User: The target is a bacterial carrier domain-containing protein, and the binder is a nanobody, both numbered sequentially rather than by an antibody scheme.

Target: MTSTEHEKTQRDEQARAAISELLARIAPGNDLDAIPPDADLRTELDLDSMDFLGFVVGLDDKVGVAVPEEDYPKLTTMRGAVEYVASHLPGPR

Starting design: QVQLVESVGGLVQPGDSLRLSCAASGPTLRVISMAWFRQVPGKEREFVSHILADFWETYADSVEGRFTISRDSAKRTVYLQMNTLAPEDTAAYYCAARLFDLEEKRPLRETYSWGQGTLVTVSS

Predicted starting complex, target first:
């Protein structure tokens, strides 16, 4: 694995961990690993719109990713959320 | 301190329409989300509708198809358009907003700001 591939894998893992931790708190009792990557998280986790707001606001608290409202649709799937968060994580801190 | 300014409610007849509004008063504040709740005296407050940005609008089953929630282009005011009103819609209507601060570029730390309530009466 090249250094650049290692860094991307590390960002993806960090993003997925933060997302999974927030969603487990918001929608407890769900097996997040069983959700298909392109499935709508709102339907899969029975989220109401206030839960979804809690998720996107929570990303700022947890990993410093402040999501502007025009980007909310990108966070409706696990794949979209991981890609978004991984690409917006602050550099090494 | 964040303030919400609510419209005046009213007394209407069955089948009539009424439009409620709730607006942020601070100059740097924008409405990121707003929920409407209603309460009949002696009963628990019940969910009516929620808007999250221009992204997601949800409704209680009892009002879906009759009520429409929307936000103005300046992102300061949310409206609840209530059509085909019936006596069971009689209640005090409350708005609850989550606000975004343009200067801090993030939501306010408070979870929600609440309006004082607006009485809507649909005669029988």
């Amino acid at each position: 694995m090249t250094s650049t591939e290692h860094e991307k894998t590390q960002r993806d893992e960090q993003a997925r961990a933060a997302i999974s931790e927030l969603l487990a708190r918001i929608a407890p009792g769900n097996d997040l690993d069983a959700i298909p990557p392109d499935a709508d998280l709102r339907t899969e986790l029975d989220l109401d719109s206030m839960d979804f707001l809690g998720f996107v606001v929570g990303l700022d608290d947890k990993v410093g990713v402040a999501v502007p409202e025009e980007d909310y649709p990108k966070l409706t799937t696990m794949r979209g959320a991981v890609e978004y968060v991984a690409s917006h994580l602050p550099g090494p801190r | 301190q964040v303030q919400l300014v609510e419209s005046v409610g009213g007394l209407v007849q069955p089948g009539d329409s009424l439009r409620l509004s709730c607006a942020a008063s601070g100059p740097t504040l924008r409405v990121i989300s707003m929920a409407w709740f209603r309460q009949v005296p002696g009963k628990e407050r019940e969910f009516v509708s929620h808007i999250l940005a221009d992204f997601w609008e949800t409704y209680a089953d009892s009002v879906e198809g009759r009520f429409t929630i929307s936000r103005d282009s300046a992102k300061r005011t949310v409206y609840l358009q209530m059509n085909t009103l019936a006596p069971e819609d009689t209640a005090a209507y409350y708005c609850a907003a989550r606000l975004f601060d343009l200067e801090e570029k993030r939501p306010l730390r408070e979870t929600y700001s609440w309006g004082q309530g607006t009485l809507v009466t649909v005669s029988s």

How does the nanobody sit?

Advisor: Every structure and outcome here is computed, with no experiment to confirm it. The binder's CDR2 loop lies against a largely helical surface, with Leu52, Phe55 and Trp56 gathered around target Phe52. Binder His50 and Thr58 hydrogen-bond to target Ser49. From CDR3, Arg98 touches target Val57, Tyr112 touches target Met50, and Arg106 pairs with target Asp60. Framework Arg71 and Lys75 form salt bridges with target Glu69.

User: What would you expect from a first trial with A53F, F55K and Y112L in the binder?

Advisor: Much weaker predicted binding, with no reliable placement on the target. Binder Ala53 lies against target Glu69 and Tyr72, where phenylalanine may not fit. Lysine at 55 would replace a ring with a positive charge near target Arg42, and Leu112 removes the ring beside target Met50.

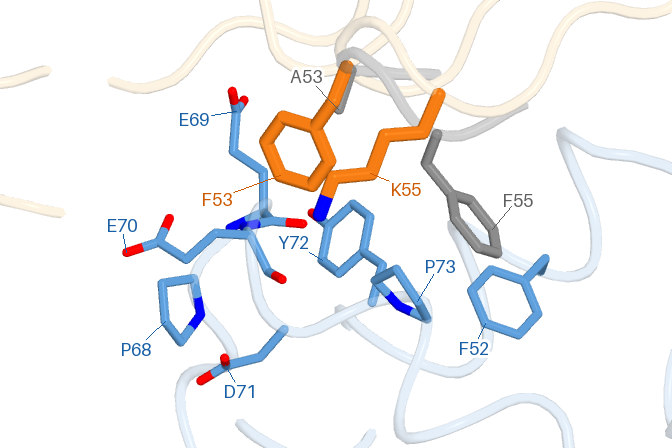
F55K and A53F overlaid on the earlier pose near target Phe52, Glu69 and Tyr72, with old side chains gray, new ones orange and target residues blue. Here and below, any dashes link polar atoms that lie close in one sampled model; the discussion ignores those that don't recur across predictions.

User: Compare an H50D, L52F, F55H variant with the starting design. Which binds more tightly?

Advisor: The starting design, by a wide predicted margin; the variant finds no dependable pose. Binder His50 loses the ring that meets target Ser49 and Met50, while Leu52 grows bulkier and Phe55 more polar. Any of these could disturb the fit.

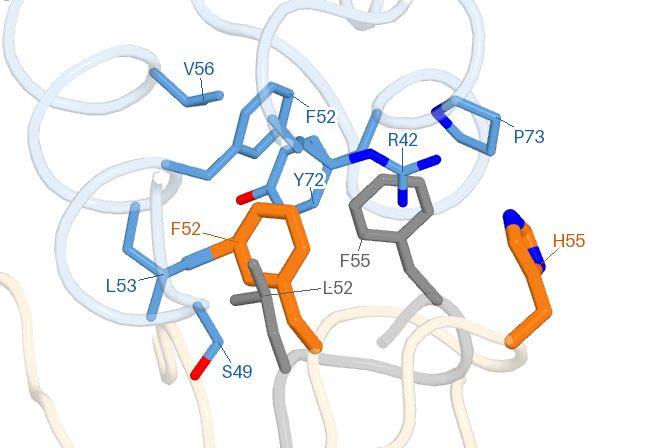
F55H and L52F near target Arg42, Phe52, Leu53 and Tyr72.

User: Is an A53G, W56Y, R98K variant worse at binding?

Advisor: Yes, it is predicted to be far worse, and its position is uncertain. Binder Trp56 spans target Arg42, Asp48, Ser49 and Phe52, which tyrosine's smaller ring may cover poorly. The other replacements trim side chains touching target Tyr72 and Val57, so the cause is not isolated.

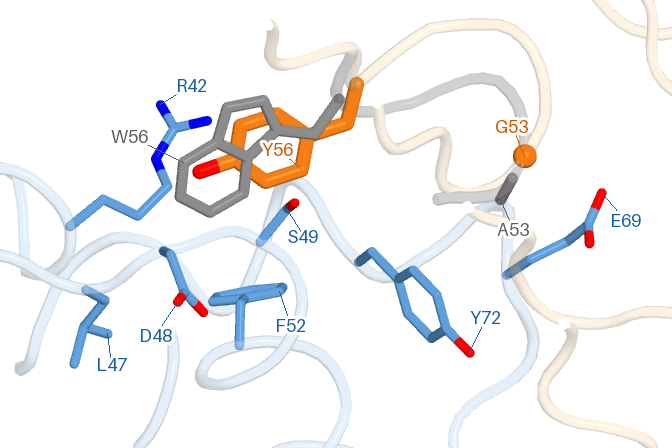
W56Y and A53G overlaid on the earlier pose near target Arg42, Phe52 and Tyr72.

User: What should I expect from F55Y with R98E?

Advisor: Expect much weaker binding, with no settled pose. Binder Phe55 nestles among target Arg42, Phe52, Tyr72, Pro73 and Thr76, perhaps leaving no room for a hydroxyl. Glu98 also reverses a charge beside target Val57.

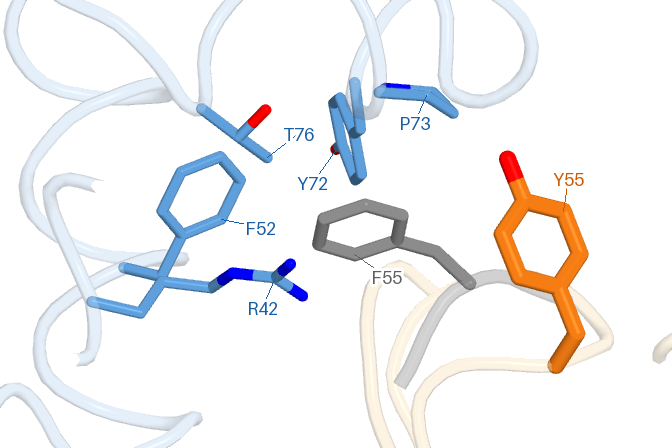
F55Y overlaid on the earlier pose among target Arg42, Phe52, Tyr72, Pro73 and Thr76.

User: Which binds more tightly, an H50F, P107R variant or the starting design?

Advisor: The starting design is strongly favored in the prediction, which cannot place the variant reliably. Phenylalanine's side chain cannot make the hydrogen bond from binder His50 to target Ser49. Binder Pro107 has no consistent target contact, though replacing it could reshape CDR3.

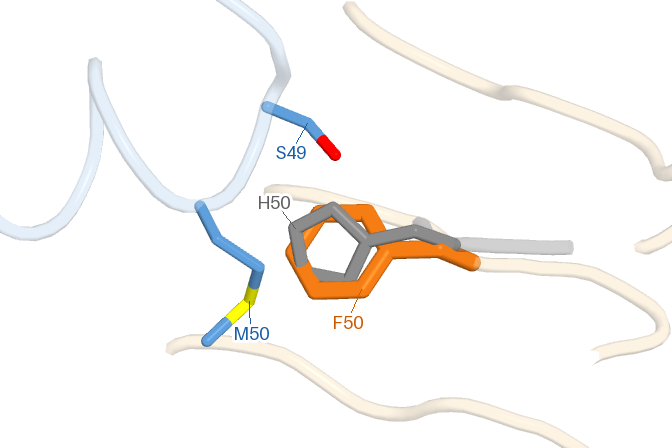
H50F beside target Ser49 and Met50.

User: Is the binder worse with L99V and E103L?

Advisor: Yes, predicted binding is weaker. Neither CDR3 position touches the target consistently, before or after. Binder Lys75 loses its salt bridge to target Glu69, hinting at an indirect shift, but the contacts do not explain how.

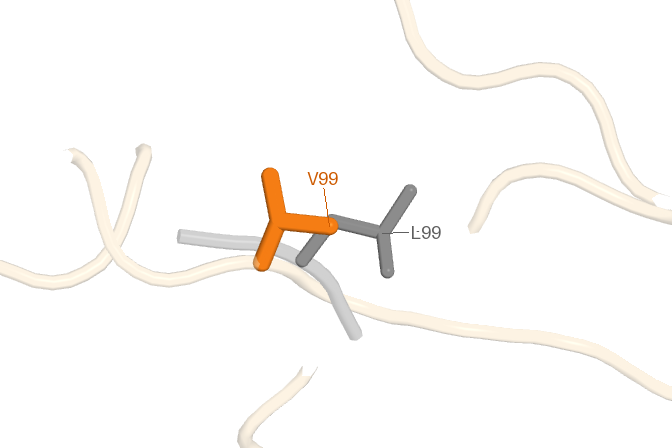
L99V, with no target residue close enough to draw.

User: What would you expect from F55E and W56H?

Advisor: A large drop in predicted binding, without a credible pose. Both binder aromatics against target Phe52 become smaller and more polar. Glutamate could in principle pair with target Arg42, but that seems a poor trade for the lost nonpolar surface.

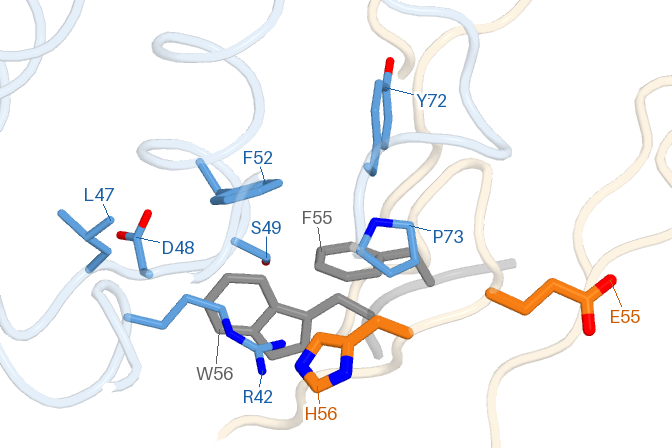
W56H and F55E overlaid on the earlier pose near target Arg42, Phe52 and Tyr72.

User: Compare S33R plus Y112S with the starting design. Which holds the target better?

Advisor: The starting design, as modelled. Binder Ser33 in CDR1 only grazes target Leu53, whereas arginine reaches Met50 and Leu53 and hydrogen-bonds to Ser49. However, binder Ser112 and His50 lose their hold on target Met50, and binder Thr58 loses its bond to target Ser49. Those losses may outweigh the gains.

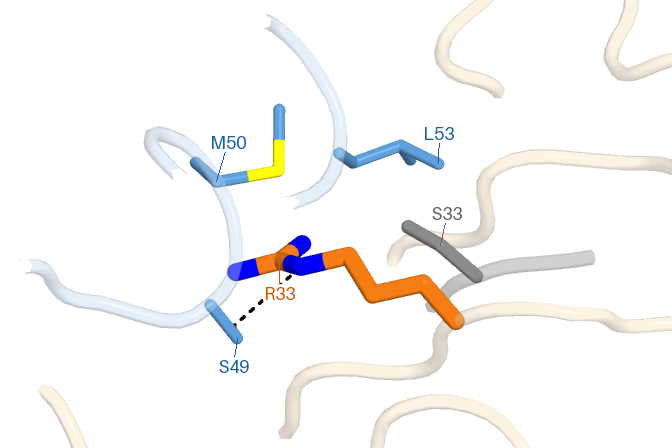
S33R beside target Ser49, Met50 and Leu53.

User: Is a W56Y, R98K, T111Y variant worse?

Advisor: Yes, far worse in the prediction, with no trustworthy placement. Binder Thr111 has no steady contact to lose. W56Y and R98K recur from an earlier setback, casting suspicion on that pair without separating them.

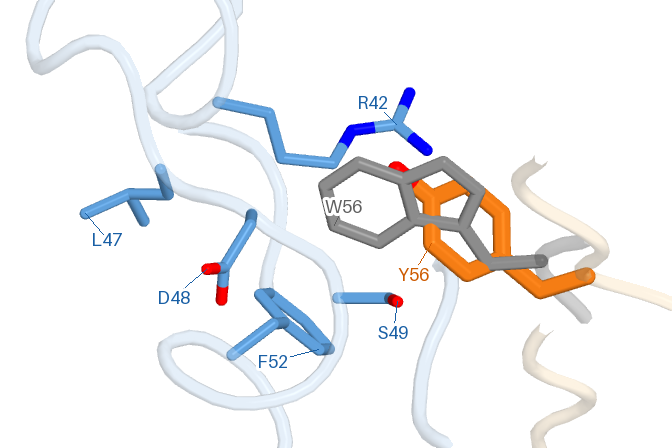
W56Y overlaid on the earlier pose near target Arg42, Asp48, Ser49 and Phe52.

User: What would you expect from R98F and Y112F?

Advisor: Stronger predicted binding, making this the best design so far, so both replacements carry forward. Binder Phe98 keeps the contact with target Val57, Phe112 keeps the one with target Met50, and both now reach target Leu53. Nonpolar rings plausibly suit this greasy patch, though neither can take the credit alone.

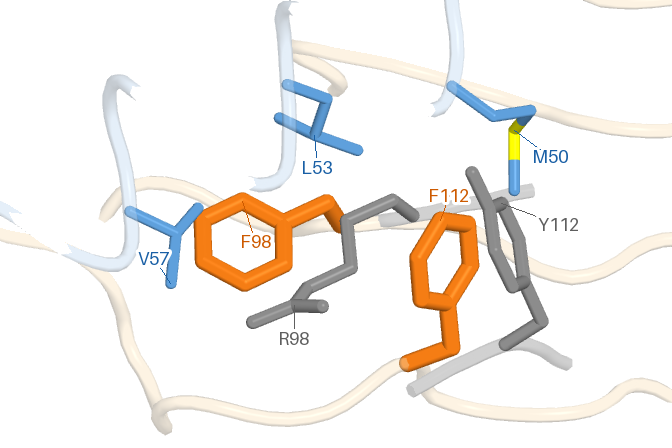
Y112F and R98F against target Met50, Leu53 and Val57.

User: Add L52W, W56L and R106T to that design. Which version binds more tightly?

Advisor: The best design so far, by a large computed margin; the variant has no convincing pose. Tryptophan may crowd the space binder Leu52 fills among target Phe52, Leu53 and Tyr72. Leu56 offers less surface than the original ring, and Thr106 cannot form the salt bridge to target Asp60.

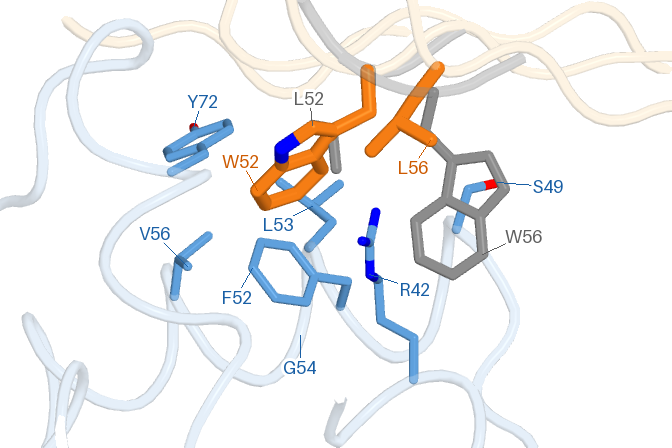
L52W and W56L overlaid on the earlier pose near target Arg42, Phe52, Leu53 and Tyr72.

User: Does the binder do worse with L52H, F55N and R106K?

Advisor: Yes, it is expected to bind far more weakly, and its placement is unresolved. Lys106 preserves the charge that pairs with target Asp60, so the likelier trouble is putting polar groups where binder Leu52 and Phe55 meet target Phe52 and Tyr72.

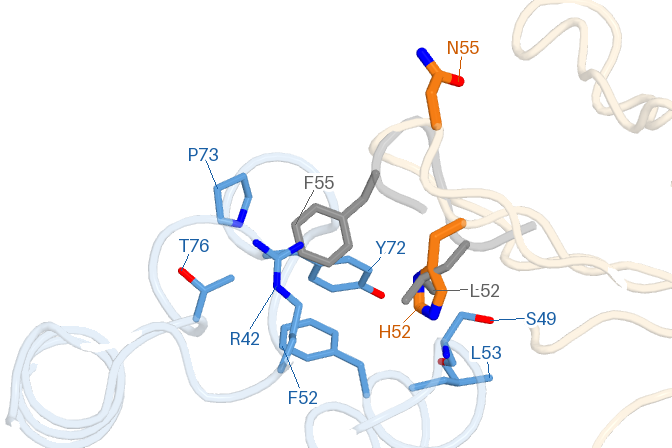
L52H and F55N overlaid on the earlier pose near target Phe52, Leu53 and Tyr72.

User: What do you expect from A53G, T58D and P107L?

Advisor: Stronger predicted binding, so this becomes the best design so far, with all three retained. Binder Asp58 keeps threonine's hydrogen bond to target Ser49 and sits more snugly against it, despite the like charge of target Asp48 nearby. Binder Leu107 settles against target Val57, whereas proline only skimmed Asp60 and Ala66. These gains may offset Gly53 giving up contact with target Tyr72 and binder Arg106 losing its salt bridge.

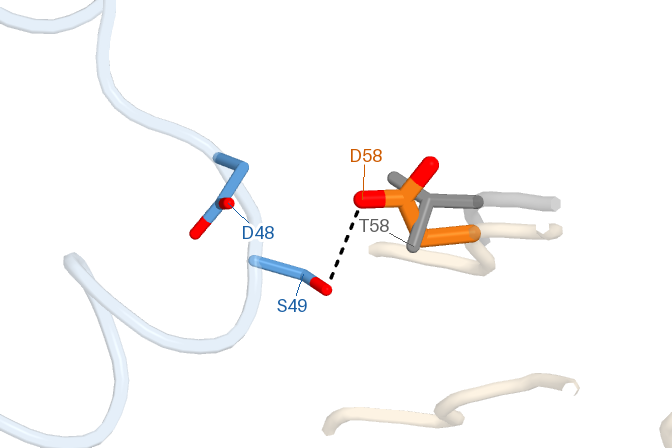
T58D beside target Asp48 and Ser49.

User: Compare an I32E, F55L variant with this design. Which binds more tightly?

Advisor: The best design so far is predicted to be much tighter. Binder Ile32 only brushes target Glu69 and Tyr72. Glutamate there hydrogen-bonds to Tyr72 and the Glu69 backbone, but brings negative charge close to target Glu69 and Glu70. Binder Leu55 keeps most of phenylalanine's neighbors but loses target Arg42. Repulsion, the missing ring or both could be responsible.

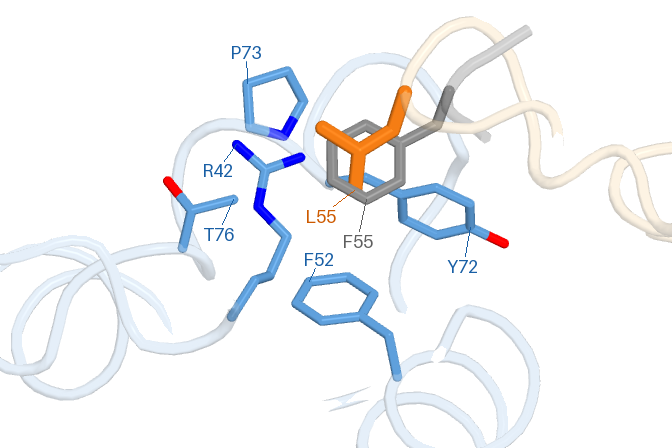
F55L among target Arg42, Phe52, Tyr72, Pro73 and Thr76.

User: Is an H50V, W56N variant worse?

Advisor: Yes, modelled binding is far weaker, with no clear pose. Valine cannot reproduce the hydrogen bond from binder His50 to target Ser49, and asparagine probably cannot match Trp56's reach across target Arg42, Leu47 and Phe52.

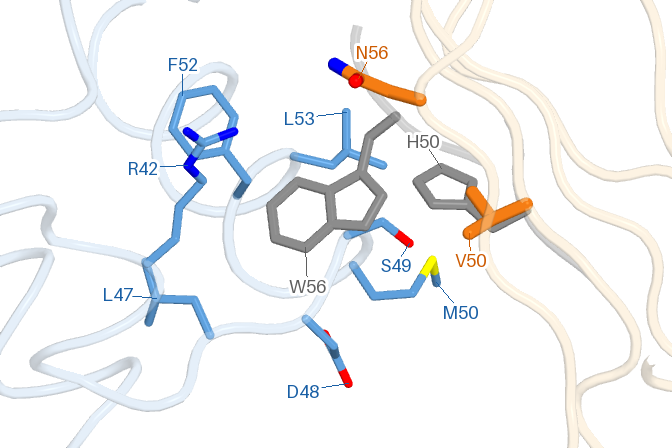
W56N and H50V overlaid on the earlier pose near target Arg42, Ser49, Met50 and Phe52.

User: What would you expect from L52N and L107I?

Advisor: Expect much weaker binding, again without a reliable pose. Asparagine is close to leucine in size, but would put a polar amide against target Phe52, Leu53 and Tyr72. That seems the likelier cause, although isoleucine's different branching could disturb the contact with target Val57.

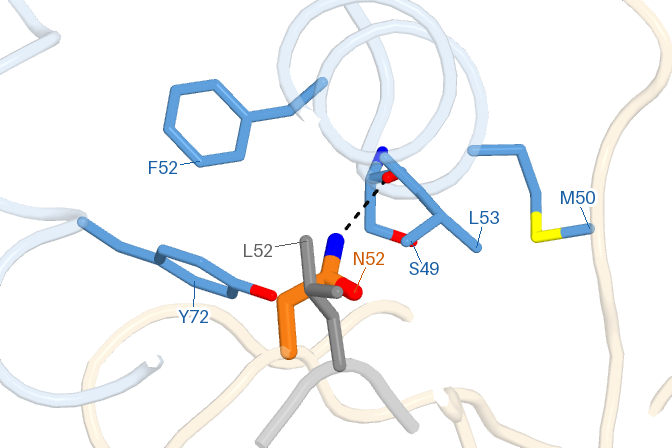
L52N near target Phe52, Leu53 and Tyr72.

User: Which binds more tightly, an I32L, F98R variant or the best design so far?

Advisor: The variant is predicted to, and both replacements are kept. Binder Leu32 rests against target Tyr72, which isoleucine hardly reached. Restored Arg98 touches target Leu53 and Val57 only lightly, so a ring there appears dispensable. Binder Glu110 also no longer sits close to target Asp60 and Asp61, which may ease repulsion.

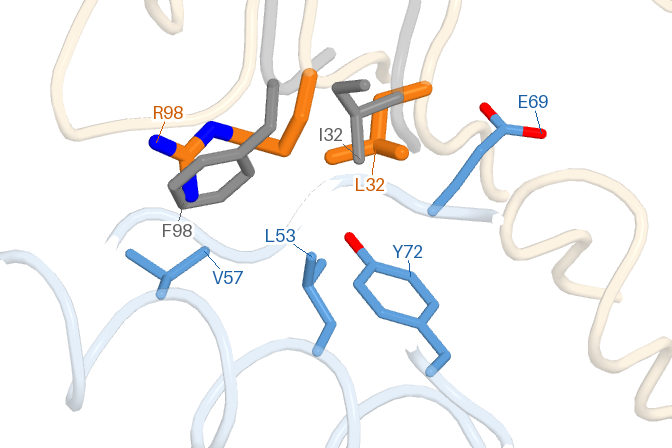
I32L and F98R near target Leu53, Val57, Glu69 and Tyr72.

User: Which design is best overall?

Advisor: That last variant, which has a confidently modelled interface and far better predicted binding than the start. It carries I32L, A53G, T58D, P107L and Y112F.

Final design: QVQLVESVGGLVQPGDSLRLSCAASGPTLRVLSMAWFRQVPGKEREFVSHILGDFWEDYADSVEGRFTISRDSAKRTVYLQMNTLAPEDTAAYYCAARLFDLEEKRLLRETFSWGQGTLVTVSS

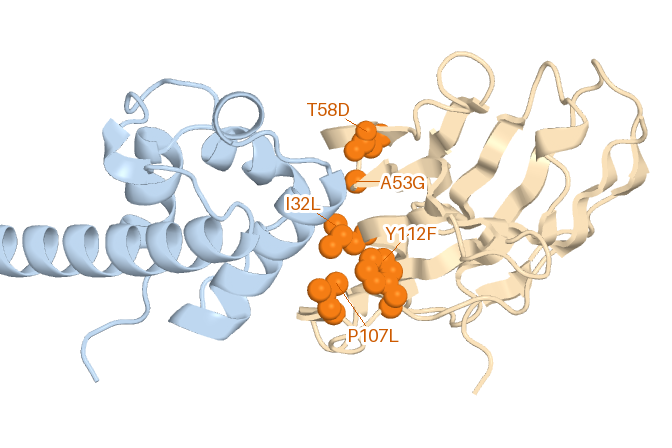
The whole final complex, with the target pale blue, the binder pale orange and side chains that differ from the start as orange spheres.

User: What does this target want from a binder?

Advisor: The predictions favor a nonpolar CDR2 core around target Phe52: leucine at binder position 52, phenylalanine at 55 reaching target Tyr72 and Pro73, and tryptophan at 56 reaching target Arg42 and Leu47. Beside it, they favor hydrogen bonds to target Ser49 from binder His50 and Asp58. At the edges, they favor binder Phe112 against target Met50 and Leu53, binder Leu32 against target Tyr72, and positive charges at binder 71 and 75 facing target Glu69. Position 53 works with a tiny side chain or none.

They argue against replacing binder His50, Leu52, Phe55 or Trp56, even conservatively, since every variant doing so fares far worse. Shrinking binder 112 to serine or adding an acid at binder 32 also looks unfavorable. Every trial combines replacements, so these preferences for individual positions remain inferences.